How does a binder grip a surface where small hydrophobic patches lie among amides, charged side chains and exposed backbone? Polar groups give up water when buried, so they need new partners as well as a good fit. That is the problem posed to a nanobody by this site on the transcriptional antiterminator Rof from Campylobacterales.

Target sequence: MDKKYTPVPCAFYDEFEVAAVKGQICEIVYLENDVEKIIKSKIINLQTKDKEEFVILENNQKIRLDFIQLFNGESPKNKKYC

Starting nanobody: EVQLVESGGGLVQPGGSLTLSCAASGSSISNYWLAWYRQAPGKKRELVAGISPLGNTGYMDSVKGRFTISRDNAKNSVYLQMNSLRAEDTAVYYCTAELFRLRGTDTREYWGQGTLVTVSS

Backbone model:
């Protein structure tokens, strides 16, 4: 079964948005099939579909935000909720 | 709000080139993420290329190095240069526009009617 989406903290989401707007190269540590992976990429878009939130990367890879473990070395668990 | 009209599709031989154009009206595209999608018969629609308001680009792996997305905000237009075309590139190509500002609601997408590209000997 697919994991139900859990919205990430507002402060964590805001960092993706800032990075996307500024065209920053980001380091993203994320889970794919329970395996931790690392990619360095700009974020070219943020999308919401069916109440799930995603980043779109330079290779058109789409990562749901709740699978992201670290963004530029920072954990979502240390971020403010709305 | 945004109307999109694609043009430039047609029949081309393998290895050939085409330039797709998409003219926008109703609103300026300068703050929009712009993209080209394609759909071949019996297949799911797929994201081919995207370009951010600042000009940052992304491509699906199979077209990288062959296709180039570009935007011209002054002409309110987005383009897809397609080189080294292959039979598998045959599809209806759609221009799209969306804003990526607001959290909490689904992203609103605007779509053109599509332009057919056929790559055949």
């Amino acid at each position: 079964m697919d994991k139900k989406y859990t919205p990430v903290p507002c402060a964590f989401y805001d960092e993706f948005e800032v990075a996307a707007v500024k065209g920053q190269i980001c380091e993203i540590v994320y889970l794919e099939n329970d395996v931790e992976k690392i990619i360095k990429s700009k974020i070219i878009n943020l999308q919401t579909k069916d109440k799930e939130e995603f980043v779109i990367l330079e290779n058109n890879q789409k990562i749901r935000l709740d699978f992201i473990q670290l963004f530029n070395g920072e954990s979502p668990k240390n971020k403010k909720y709305c | 709000e945004v109307q999109l009209v694609e043009s430039g599709g047609g029949l081309v031989q393998p290895g050939g080139s085409l330039t797709l154009s998409c003219a926008a009206s109703g609103s300026s595209i300068s703050n929009y993420w712009l993209a080209w999608y394609r759909q071949a018969p019996g297949k799911k629609r797929e994201l081919v290329a995207g370009i951010s308001p600042l000009g940052n680009t992304g491509y699906m792996d199979s077209v990288k190095g062959r296709f180039t997305i570009s935007r011209d905000n002054a002409k309110n237009s987005v383009y897809l240069q397609m080189n080294s075309l292959r039979a598998e590139d045959t599809a209806v190509y759609y221009c799209t526009a969306e804003l990526f500002r607001l959290r909490g609601t689904d992203t609103r997408e605007y779509w053109g009617q599509g332009t057919l590209v056929t790559v055949s000997s």

Numbering is sequential along each chain, with no antibody scheme. All structures and outcomes are computed rather than measured, with each effect coming from a comparison of predicted interfaces. Every variant is made from and compared with the parent, meaning the best design so far.

Problem: What does T107S do in the binder's CDR3?

Solution: The modelled interaction hardly changes, and the parent stays. Ser107 keeps the backbone-to-backbone hydrogen bond with target Thr48 but loses threonine's additional bond to that backbone, which therefore seems dispensable.

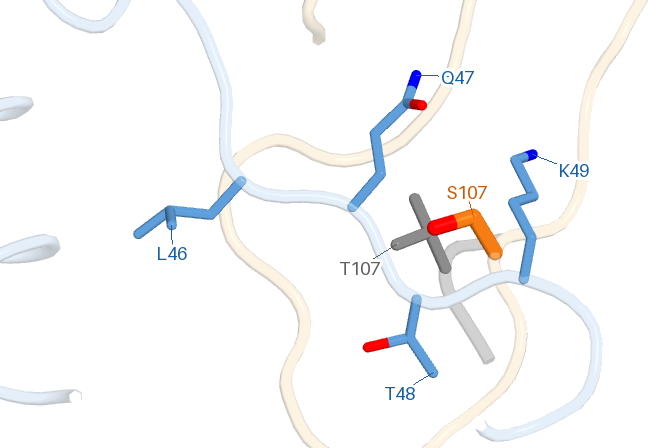
T107S beside target Leu46 to Lys49, with the old side chain gray, the new one orange and target residues blue. Throughout, dashed lines are the polar contacts of just the one model drawn; the text follows the consensus of the predictions, so the two can differ.

Problem: How does D106Y, next door, compare?

Solution: It comes out about level and is not kept. Asp106 rests against target Lys49 and hydrogen-bonds to the backbone of Asp50 and Lys51, whereas tyrosine finds no lasting partner. Binder Thr107 also loses its backbone pairing with target Thr48. Relief of charge repulsion from Asp50 may compensate, as may a new contact between binder Phe100 and target Ala20.

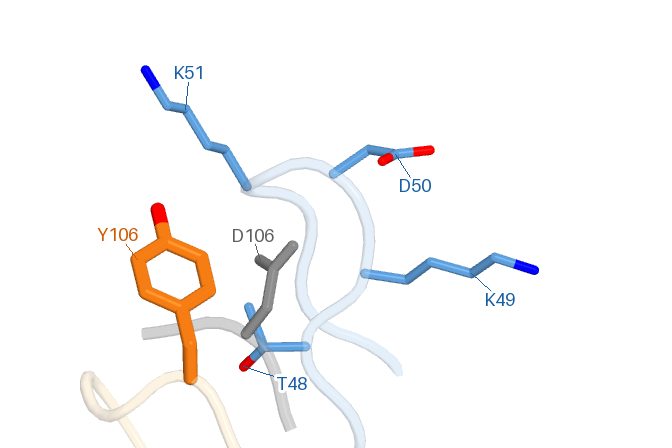
D106Y with target Thr48 to Lys51.

Problem: What follows from W33L/R101S/D106E, spanning CDR1 and CDR3?

Solution: The calculation strongly disfavors this variant, and it is dropped. In the parent, Trp33 covers target Ile44 and Asn45, Arg101 grazes Glu17, and Asp106 meets the loop around Asp50. The variant cannot be placed reliably on the target. Losing the aromatic ring is a plausible cause, but the mutations cannot be separated.

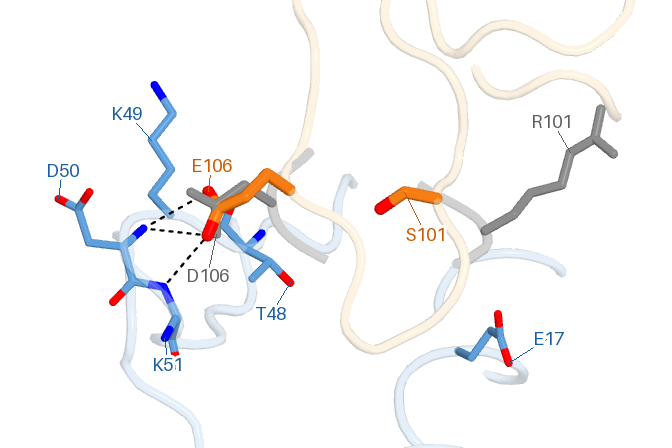
D106E and R101S with target Glu17 and Thr48 to Lys51.

Problem: And W33F alone, in CDR1?

Solution: The modelled interaction gets stronger, and this variant becomes the parent. Phenylalanine gives up tryptophan's hydrogen bond to the backbone of target Ile44 but still lies against Ile44 and Asn45, while binder Asp106 gains contact with target Thr48. The smaller ring may let the binder settle better along this strand.

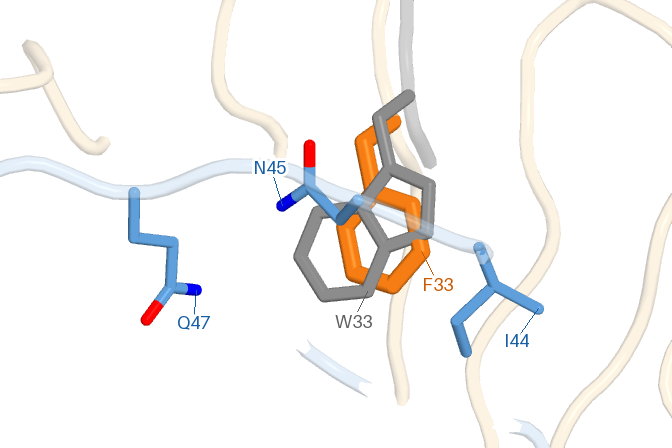
W33F with target Ile44, Asn45 and Gln47.

Problem: Does Y59Q in CDR2 make a difference?

Solution: The calculation is largely indifferent, so Tyr59 remains. Either residue uses its backbone to hydrogen-bond with target Glu58 and Asn60, which probably explains why the side chain can be exchanged.

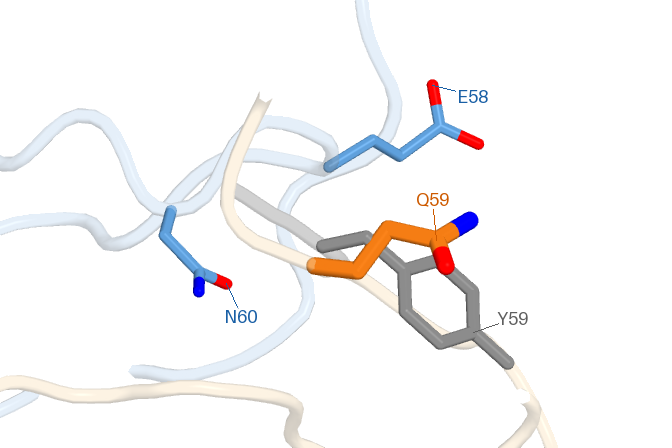
Y59Q with target Glu58 and Asn60.

Problem: What is the effect of E98R in CDR3?

Solution: It is heavily disfavored, and the parent stands. Glu98 hydrogen-bonds to target Asn45 and Gln47 and lies against the latter; with arginine, no dependable complex emerges. A longer, positive hydrogen-bond donor is presumably a poor substitute for a carboxylate beside these amides.

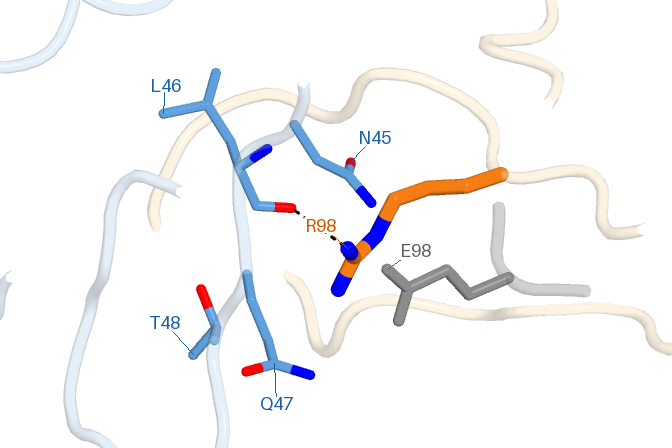
E98R with target Asn45 to Thr48.

Problem: How does F33S/G58L/D106M, touching every CDR, fare?

Solution: The modelled interaction gets much weaker, so nothing is carried forward. Serine removes the ring over target Ile44 and Asn45, leucine adds bulk where Gly58 skims Ile44, Glu58 and Asn60, and methionine replaces the aspartate that bonds to the target's Asp50 loop. The binder's placement becomes uncertain, and any of these could contribute.

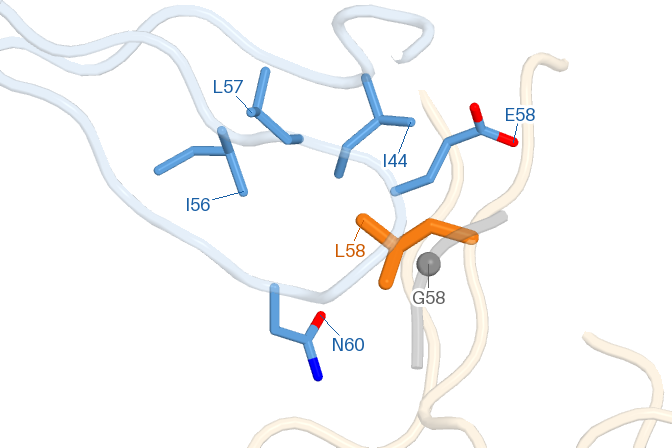
G58L with target Ile44, Ile56, Leu57, Glu58 and Asn60.

Problem: What does D106E do by itself?

Solution: Predicted binding stays about the same, and Asp106 is retained. Glutamate preserves the bonds to the backbone of target Asp50 and Lys51 and adds packing against Asp50, though the like charges remain close. Target Lys49 gains contact with binder Thr107 and a salt bridge with binder Glu109, without clear benefit. This suggests D106E was not the main liability in W33L/R101S/D106E.

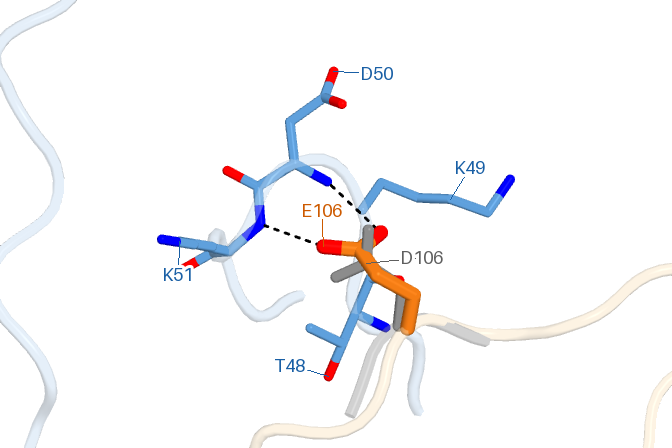
D106E with target Thr48 to Lys51.

Problem: What happens with L54Q in CDR2?

Solution: The calculation favors it, making it the new parent. Both side chains lean on Val21 in a target helix, so the contacts do not explain the gain. Perhaps glutamine keeps the packing while its amide is more comfortable in water.

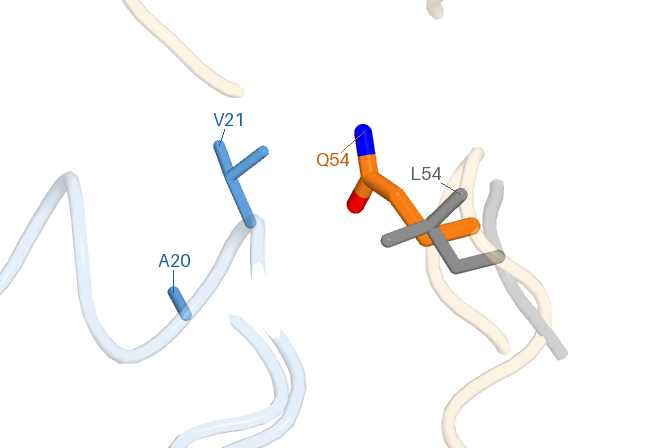
L54Q with target Ala20 and Val21.

Problem: What about N56Y/F100V/R101S, across CDR2 and CDR3?

Solution: The modelled interaction strengthens, and all three mutations enter the parent. Position 56 trades a hydrogen bond to the backbone of target Ala20 for tyrosine packing against Lys22 and Gly23. Phe100 lay against target Leu46, whereas valine only brushes Asn45 and Leu46. Position 101 has no stable contact before or after. The tyrosine's broad face could account for the gain, but no variant isolates it.

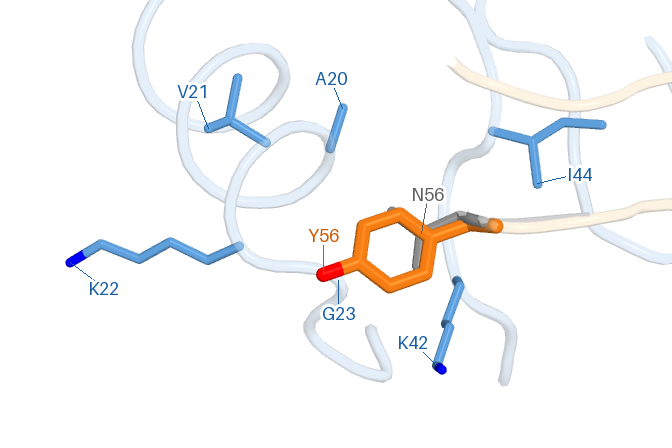
N56Y with target Ala20 to Gly23, Lys42 and Ile44.

Problem: How does the neighboring T57M perform?

Solution: The prediction barely moves, and Thr57 stays. Threonine and methionine alike only graze target Ile44 and Glu58, so the longer side chain apparently finds nothing more to hold.

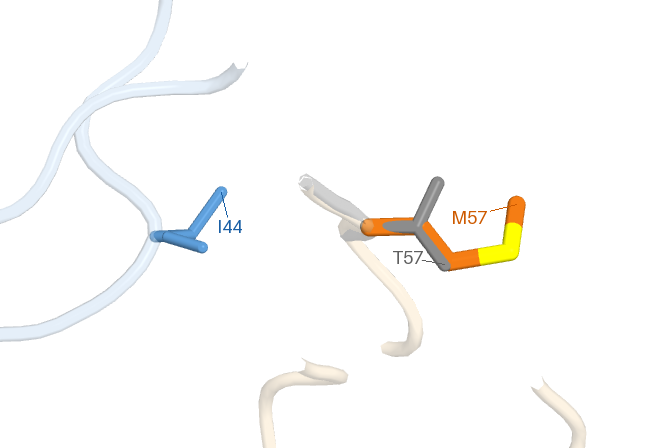
T57M with target Ile44.

Problem: Back in CDR3, what does E98H do?

Solution: The modelled interaction becomes far weaker, and Glu98 is kept. Histidine still bonds to target Asn45 and rests against Gln47, but the hydrogen bond to Gln47 disappears. Added packing between binder Arg103 and target Glu53 does not make up for it. Together with E98R, this points to a need for a carboxylate that engages both amides.

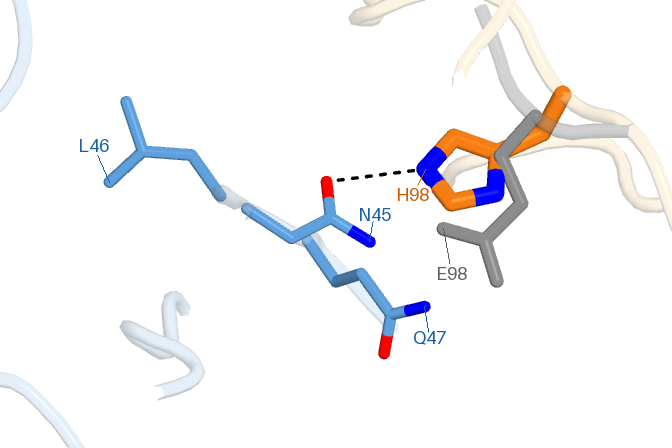
E98H with target Asn45, Leu46 and Gln47.

Problem: What comes of G50F in CDR2?

Solution: The calculation sharply disfavors it, leaving the parent unchanged. Gly50 makes only glancing contact with target Ile44, yet the phenylalanine variant has no well-defined bound position. There is probably no room for a ring here.

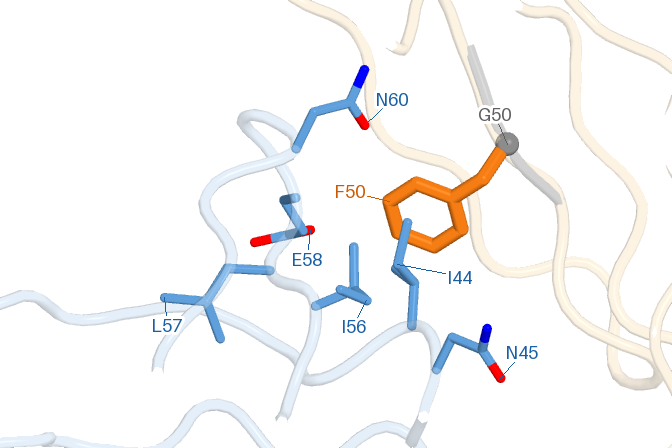
G50F laid onto the parent's pose, with target Ile44, Asn45, Ile56 to Glu58 and Asn60.

Problem: Where does Y59I/R103N/D106R, in CDR2 and CDR3, rank?

Solution: Strongly disfavored by the calculation, it is set aside. The parent's Arg103 bonds to the backbone of target Val8, lies against Tyr13 and forms a salt bridge with Glu53, a combination that short, neutral asparagine is unlikely to reproduce. No reliable complex is predicted. Positions 59 and 106 tolerate other substitutions, which casts suspicion on R103N, although neither Y59I nor D106R is tested alone.

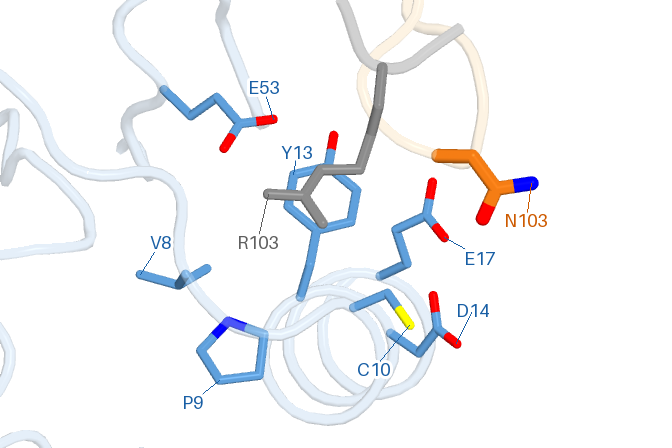
R103N laid onto the parent's pose, with target residues including Val8, Tyr13 and Glu53.

Problem: And G58S/R103L/T105G, in the same loops?

Solution: The modelled interaction weakens greatly, so the parent holds. No trustworthy arrangement is found. Leucine cannot supply Arg103's salt bridge or side-chain hydrogen bond, again hinting that arginine matters. However, serine might crowd target Ile44, Glu58 and Asn60, and glycine might loosen CDR3 where Thr105 brushes target Thr48.

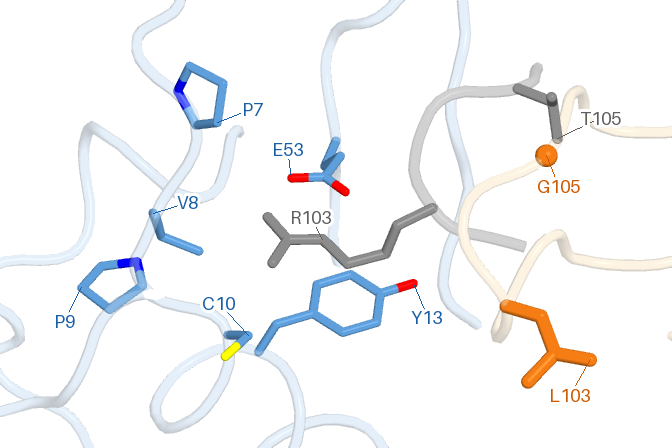
R103L and T105G laid onto the parent's pose, with target Pro7 to Cys10, Tyr13 and Glu53.

Problem: What does Q54V do in CDR2?

Solution: It is disfavored by the calculation, and Gln54 remains. Glutamine sits against target Val21, while valine scarcely reaches Ala20 and Val21. Since leucine also makes that contact, reach seems to count for more here than hydrophobicity.

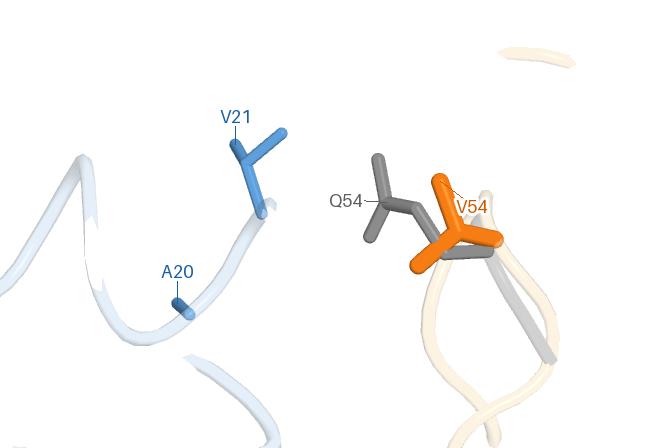
Q54V with target Ala20 and Val21.

The best design in the series carries W33F/L54Q/N56Y/F100V/R101S. Its interface is confidently predicted, and its modelled interaction is far stronger than that of the starting nanobody.

Final sequence: EVQLVESGGGLVQPGGSLTLSCAASGSSISNYFLAWYRQAPGKKRELVAGISPQGYTGYMDSVKGRFTISRDNAKNSVYLQMNSLRAEDTAVYYCTAELVSLRGTDTREYWGQGTLVTVSS

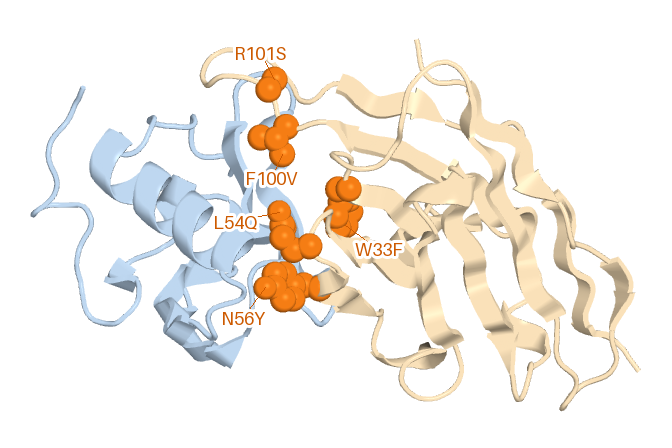
The final complex, with the target pale blue, the binder pale orange and side chains that differ from the start as orange spheres.

The predictions favor a binder that meets the target strand from Ile44 to Gln47 with an aromatic ring at position 33, preferably phenylalanine, and a glutamate at 98. They also appear to favor Arg103 against target Val8, Tyr13 and Glu53, though the need for this arginine, like the need for a ring at 33, is inferred from combined mutations. Near target Val21, glutamine is preferred at binder position 54, and Tyr56 covers target Lys22 and Gly23 as part of a favored set with Val100 and Ser101.

Backbone hydrogen bonds complete the modelled interface, joining framework Leu47 and Val48 to target Asn60, binder Tyr59 to target Glu58 and Asn60, and binder Thr107 to target Thr48. The single substitutions tried at binder positions 57, 59, 106 and 107 make little difference. The predictions argue against arginine or histidine at 98, a bulky ring at 50 and valine at 54, and advise caution in replacing Arg103 or enlarging Gly58.